# Design review: a minibinder against a bacterial amidase

This site on a bacterial N-acetylmuramoyl-L-alanine amidase posed a problem of mixed chemistry. A strand offered backbone groups that needed hydrogen-bonding partners, while the neighboring helices presented leucines and isoleucines that called for nonpolar cover. An 81-residue minibinder had to serve both surfaces with one fold.

Target sequence: MFVSLHCNHSDNPEASGIEVYSSKKQGEYSKESVFIGYQIEKVFCETIGYQSRGVKFANFQVLRETVEYCTSILLELGFLSNWDEGSYILDNNNIERIALSILISIKKSIKL

Starting binder sequence: RKVSAEELAKRAKTPIVIQYQVPEEDEEEEDEEERERRRLSRSVLRRLLKKLASLLKEYLPPGTKYAVFRDDDGFYVEILQ

In silico complex, binder last:
Amino acid sequence: MFVSLHCNHSDNPEASGIEVYSSKKQGEYSKESVFIGYQIEKVFCETIGYQSRGVKFANFQVLRETVEYCTSILLELGFLSNWDEGSYILDNNNIERIALSILISIKKSIKL
Amino acid sequence: RKVSAEELAKRAKTPIVIQYQVPEEDEEEEDEEERERRRLSRSVLRRLLKKLASLLKEYLPPGTKYAVFRDDDGFYVEILQ
């Protein structure tokens, strides 16, 4: 499984929540990547209250290069442009909570 | 040398690879707000990956191997098994 981490930004300061990208390039692992994406968003909602923005498709190079070999996703971990989420993400205690949510998501994906 | 996402993915059927990558820079000059935003994002993601790496021992089965790598554009964690 390949996971790329990123922080989102929008010119709309009200934009908020977690979103997951899968590759537009279709392959053996495309359906599993989408399923795992939704599962991760569910974990983030349940553990730390993030709003889910769904799973989207993009031509990101890291996803295009990896989807042929394994499940591949990119996590947008909320919006630094949103004052509430930006403040949350920047706090060291909340970074630990985000890290735990990622590990819980990975642990569930391995067992499934 | 920078390890490519393709090289990591070829190994990732057994291991789990977690990384961050800085978005492609435009060839055009960035304004100071965009520069500061990218710096802030790198700082957050670096701290997040360090915390994630420190927690791996507590949350993974005993004997699970992992490695942490850093390059100019980001860093990544490879979880073996």

All structures and outcomes described here were computed, and none was measured. Each trial modified the best design so far, called the parent. Mutations are always in the binder, and target residues are identified as such.

At the start, the binder's first helix lay against target Val62, Thr66 and Tyr69. The following loop paired with the target strand from Met1 to Leu5, and the second helix covered the target's nonpolar surface from Ile89 to Leu103.

## 1. Lys13→Tyr/Leu49→Ile/Tyr59→His

Lys13, in the first helix, grazed target Tyr29 and Tyr69. In the second helix, Leu49 touched target Leu5, and Tyr59 covered target Leu100 and Leu103. The variant's predicted association was on par with that of the parent, which was kept. Ile49 preserved its contact, His59 reached only target Leu103, and Tyr13 found no lasting partner.

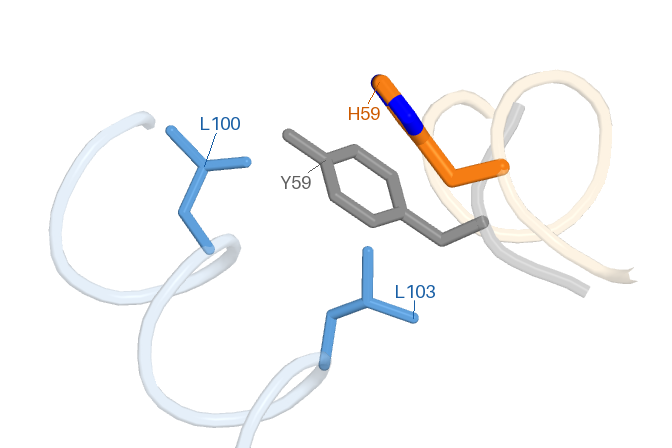
Tyr59→His beside target Leu100 and Leu103, with the old side chain gray, the new one orange and target residues blue. Dashes in these pictures mark polar contacts in a single prediction; the text goes by what most predictions agree on, which may be fewer bonds.

## 2. Glu6→Asp/Arg37→Gly/Leu52→Pro

Glu6 hydrogen-bonded to target Tyr69, Arg37 rested on target His9, and Leu52 sat against target Ile102 and Leu103. Set against the parent, the variant's computed binding was far inferior, and no reliable pose emerged. Proline and glycine probably destabilized the second helix, although no mutation was tested separately.

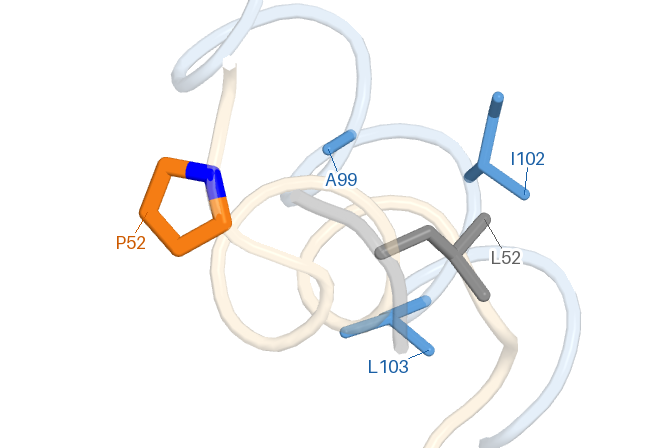
Leu52→Pro, laid onto the parent's pose, near target Ala99, Ile102 and Leu103.

## 3. Pro15→Lys

Pro15, in the loop, made a backbone hydrogen bond with target Met1. With lysine there, predicted binding improved, and the variant became the parent. The bond persisted, while Ala12 gained packing against target Met1 and Phe2, and Lys13 against target Tyr69. Since the new side chain added no contact itself, removing proline's backbone constraint may have let its neighbors settle closer.

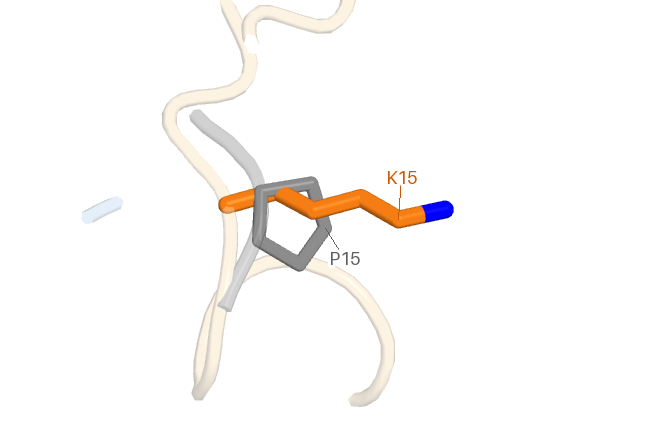
Pro15→Lys, with no target residue near enough to be drawn.

## 4. Ala5→Pro/Lys10→Glu/Tyr59→Glu

Ala5 touched target Val62, Lys10 touched target Tyr69, and Tyr59 covered target Leu100 and Leu103. The variant was modelled as a worse binder than the parent. Pro5 met target Glu65 instead, and neither Glu10 nor Glu6 held target Tyr69. Glu59 retained target Leu103 and bonded through its backbone to target Lys107. A loosened first helix was one plausible cause.

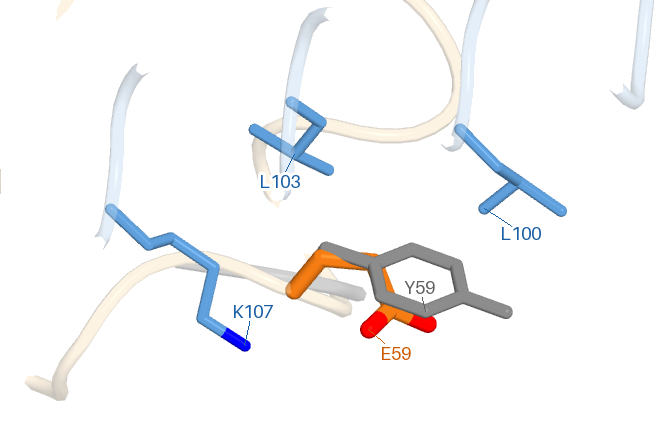
Tyr59→Glu with target Leu100, Leu103 and Lys107.

## 5. Ala5→Phe/Lys13→Val/Val44→Met

Ala5 and Lys13 contacted target Val62 and Tyr69, respectively, while Val44 in the second helix lay against target Cys7, Ile89 and Leu90. The mutations were expected to leave affinity intact, and the parent stayed. Phe5 spread across target Gln61, Val62 and Glu65, Met44 exchanged target Cys7 for Ile95, and Val13 made only glancing contact. Gains and losses may have cancelled.

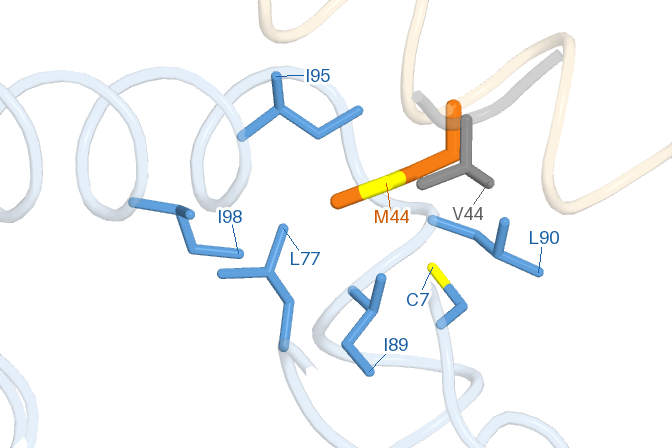
Val44→Met among target residues including Cys7, Ile89, Leu90 and Ile95.

## 6. Leu52→Met

Leu52 sat against target Ile102 and Leu103. For the binder carrying methionine, predicted association was disfavored relative to the parent. Met52 kept those partners and added target Ala99, while Gln19 lost its packing against target Ser4. The contacts did not clearly explain the result, but branched leucine may have fitted this nonpolar patch with less loss of freedom than flexible methionine.

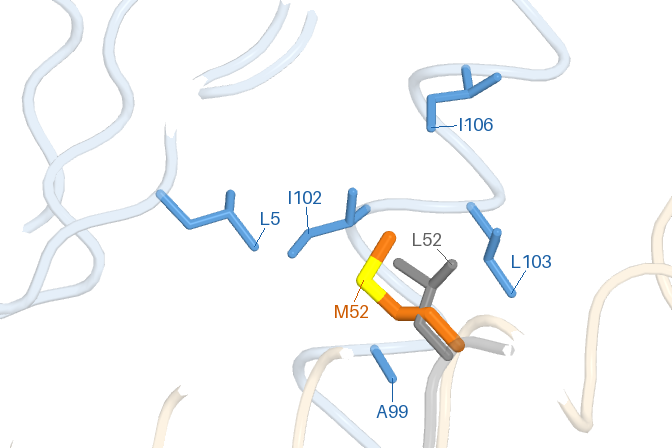
Leu52→Met with target Leu5, Ala99, Ile102, Leu103 and Ile106.

## 7. Lys10→Gln/Ile18→Glu/Ser41→Glu

Lys10 touched target Tyr69, and the loop's Ile18 nestled among target Val3, Leu5 and Ile106. Ser41, in the second helix, only brushed target Cys7 and Leu80. Computed binding was superior to the parent's, and all three mutations were carried forward.

Glu41 pressed against target Cys7 and Leu80 and hydrogen-bonded to that cysteine's backbone. Gln10 and Glu18 had no stable contacts, and the pose shifted. The binder's second strand replaced the loop along the target strand, with Phe75, Val77 and Ile79 pairing with target Leu5, Val3 and Met1, respectively. A charge at position 18 plausibly drove the loop from its nonpolar seat, but the credit could not be divided among the mutations.

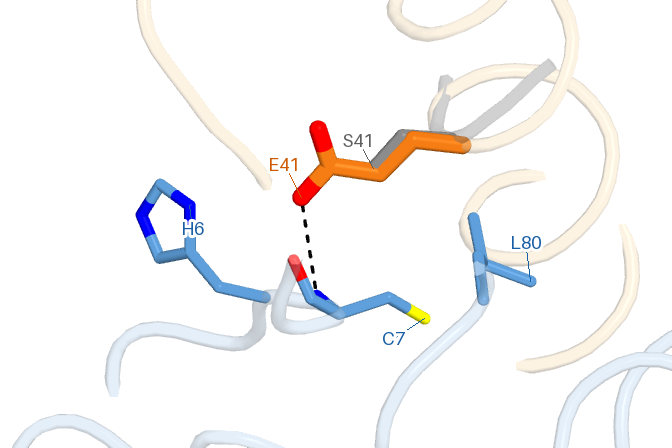
Ser41→Glu beside target His6, Cys7 and Leu80.

## 8. Tyr59→Glu

In the new parent, Tyr59 touched target Leu103 and bonded through its backbone to target Lys107. The variant was predicted to be as good a binder as the parent, which was retained. Glu59 kept the leucine contact without the hydrogen bond. The ring therefore seemed dispensable, suggesting that the first-helix mutations mattered more in trial 4, though that pose differed.

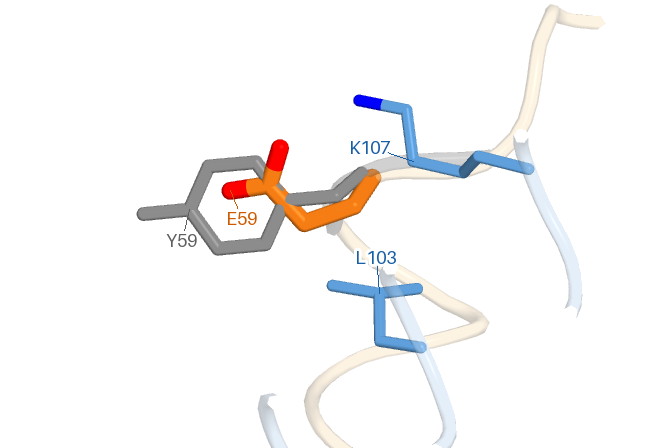
Tyr59→Glu beside target Leu103 and Lys107.

## 9. Ile16→Leu/Glu18→Ile/Gln19→His

None of these loop residues had a persistent target contact in the parent. The mutations were expected to lower affinity sharply. The pose shifted and the loop returned: Leu16 touched target Met1 and Ile106, Ile18 touched target Leu5 and Ile106, and His19 paired with target Val3 and Leu5. Meanwhile, Phe75 lost its backbone bond and Tyr76 left target Phe2 and Ser4. A more nonpolar loop apparently competed with the second strand, producing a poorer arrangement despite its new contacts.

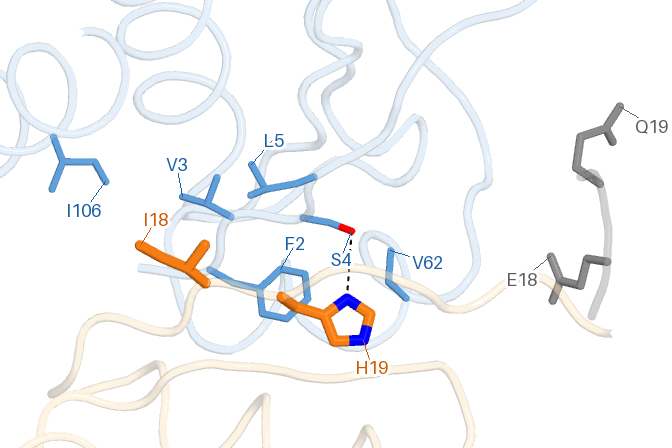
Gln19→His and Glu18→Ile, with the parent laid onto the new pose, near target residues including Phe2, Val3, Ser4, Leu5 and Ile106.

## 10. Glu41→Ser/Leu48→Phe/Phe75→Gln

Glu41 engaged target Cys7 and Leu80, Leu48 sat among target Ile95, Ile98, Ala99 and Ile102, and Phe75 paired with target Leu5. Predicted binding suffered severely, and the binder could not be placed with confidence. Crowding by the ring at 48, shorter reach at 41 and lost nonpolar bulk at 75 could each have contributed.

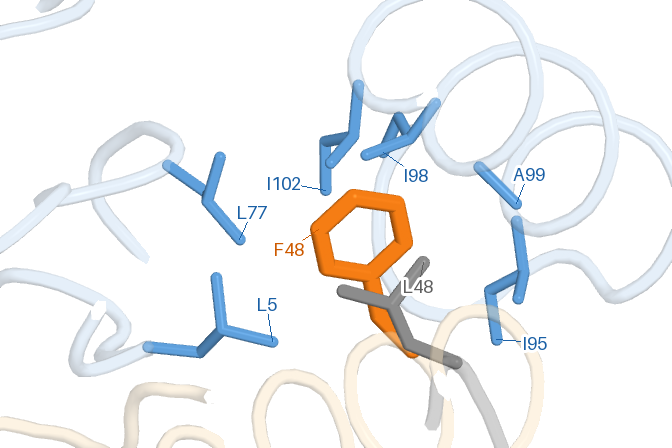
Leu48→Phe, laid onto the parent's pose, among target residues including Ile95, Ile98, Ala99 and Ile102.

## 11. Glu41→Lys/Lys51→Arg/Val77→Ile

Glu41 bonded to the backbone of target Cys7, Lys51 formed a salt bridge with target Glu96, and Val77 paired with target Val3. Modelled association was on par with the parent's, so the mutations were not adopted. These interactions survived a shift in pose. Lys41 also bonded to target His6 and Ile77 reached target Leu5 and Ile106, while Arg37 lost its bond to target His9 and Arg47 left target Ile95. Tolerance of the charge reversal suggested that reach mattered more than charge at position 41.

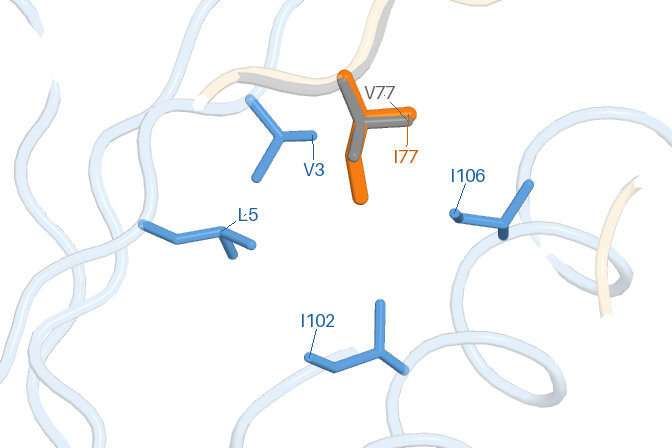
Val77→Ile with target Val3, Leu5, Ile102 and Ile106.

## 12. Thr14→Ser/Tyr20→Ile/Phe69→Tyr

Thr14 and Tyr20 in the loop had no regular target partners, and Phe69 in the binder's first strand grazed target Phe2. Computed binding was indistinguishable from that of the parent, which stayed. The replacements remained just as peripheral, probably explaining the tolerance, although Leu49 gained contact with target Leu5.

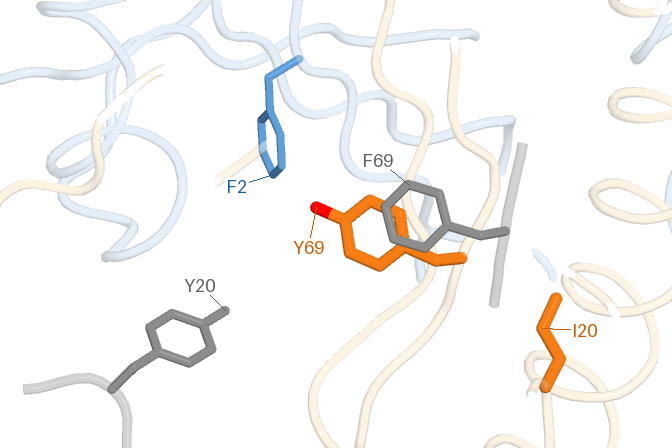
Tyr20→Ile and Phe69→Tyr with target Phe2, the parent laid onto the new pose.

## 13. Phe75→Glu

Phe75 paired with target Leu5 through its backbone. The variant was predicted to be a far worse binder than the parent. Glu75 kept that pairing, but Leu45 lost target Cys7 and Leu52 lost target Ala99. These changes hardly explained so large an effect. The phenyl ring may have braced the binder's strand against its second helix, a role that a carboxylate would fill poorly.

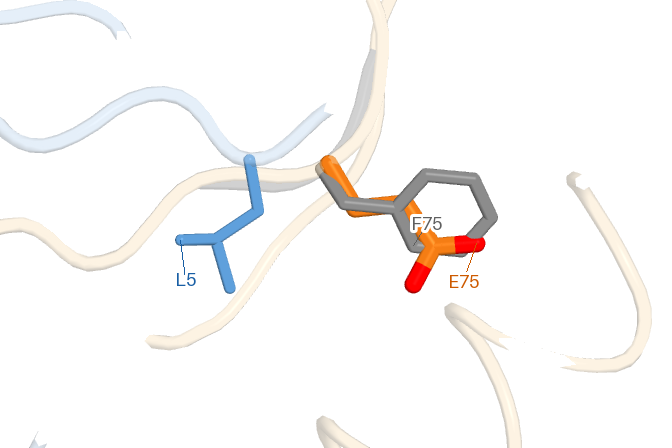
Phe75→Glu beside target Leu5.

## 14. Lys15→Met/Glu18→Met/Tyr76→Leu

Lys15 and Glu18 made no sustained target contact, whereas Tyr76 lay across target Phe2, Ser4 and Val62. The mutations were expected to lower affinity greatly. In a shifted pose, Met15 paired with target Met1 and Met18 touched target Val3 and Ile106, while Leu76 disengaged and Phe75 lost its backbone bond. As in trial 9, a nonpolar residue at 18 accompanied the loop's return, though removing the tyrosine may also have weakened the strand's hold.

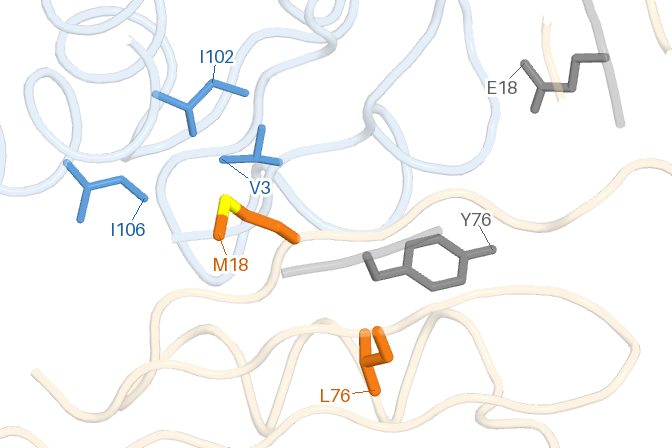
Tyr76→Leu and Glu18→Met with target Val3, Ile102 and Ile106, the parent laid onto the new pose.

## 15. Val3→Phe

The binder's Val3, in the first helix, had no consistent target contact. Predicted binding was unaffected by phenylalanine, and the parent was kept. Phe3 reached target Tyr69, while Arg37 lost its bond to target His9. An aromatic contact at this margin seemed to offer little net benefit.

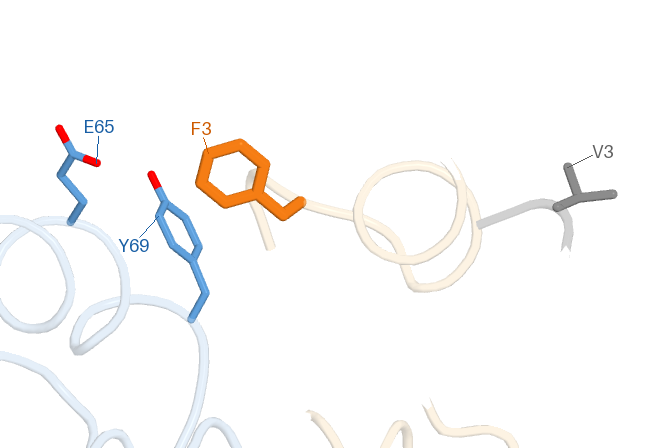
Val3→Phe near target Glu65 and Tyr69, with the parent laid onto the new pose.

## 16. Leu80→Val

Leu80, in the second strand, had no stable partner on the target. With valine, computed association matched the parent's, and the parent remained. Val80 was equally uninvolved. Arg37 again lost its bond to target His9, suggesting that this bond was not essential.

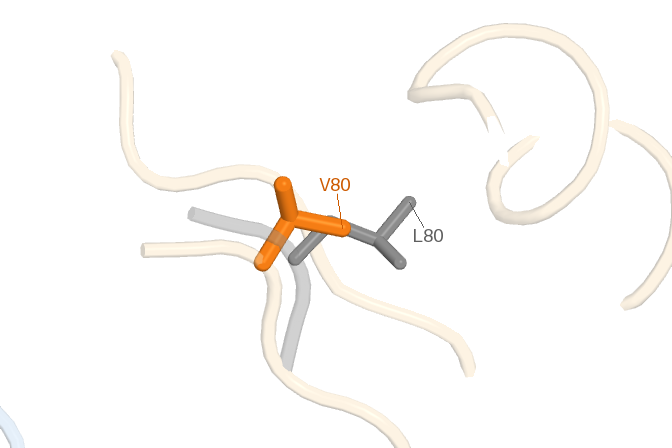
Leu80→Val, with no target residue within drawing range.

## 17. Leu8→Phe/Glu41→Asp/Leu60→Met

Leu8 brushed target Phe2, and Leu60, just past the second helix, skimmed target Leu103, Ile106, Lys107 and Ile110. Glu41 held target Cys7 and Leu80. Against the parent, modelled binding was inferior. Asp41 gave up those partners and bonded to target His9, to which Arg37 lost its bond. Phe8 had no lasting contact and Met60 stayed marginal, so aspartate's shorter reach was the likeliest cause, though it was not isolated.

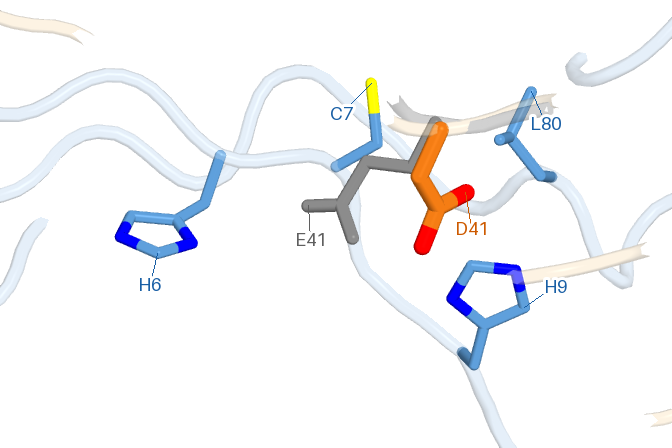
Glu41→Asp with target His6, Cys7, His9 and Leu80.

## The resulting design and the target's preferences

The best design came from trial 7 and carried Lys10→Gln/Pro15→Lys/Ile18→Glu/Ser41→Glu. Its interface was modelled with confidence, and its predicted binding was far better than the starting design's.

Final binder sequence: RKVSAEELAQRAKTKIVEQYQVPEEDEEEEDEEERERRRLERSVLRRLLKKLASLLKEYLPPGTKYAVFRDDDGFYVEILQ

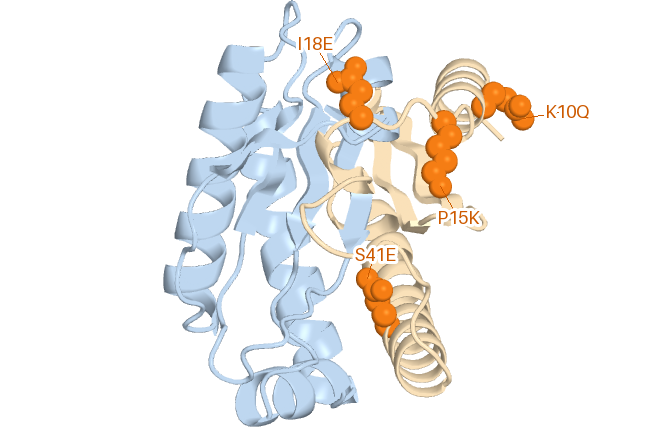
The final complex, with the target pale blue, the binder pale orange and side chains that differ from the start as orange spheres.

The predictions favored an aliphatic face on the second helix: Leu40 and Val44 around target Leu90, Leu45 against target Leu5 to Cys7, and Leu48, Leu52 and Leu55 along target Ile95 to Ile102. Polar residues bordered it, with Arg47 bonding to target Leu90 and Asn92, and lysine or arginine at 51 meeting target Glu96. Position 41 appeared to need a long polar side chain, glutamate or lysine, that could reach the backbone of target Cys7.

Along the target strand, the predictions favored backbone pairing by binder residues 75, 77 and 79, with phenylalanine at 75, tyrosine at 76, valine or isoleucine at 77, and Ile79 against target Ile106 and Ile110. Binder positions 3, 14, 20, 59, 69 and 80 tolerated the replacements tried in this arrangement. Single mutations argued against methionine at 52 and especially glutamate at 75. Combined mutations argued, less directly, against helix breakers in the second helix, aromatic bulk at 48, a short side chain at 41, and a nonpolar residue at 18 that could draw the loop back onto the target strand.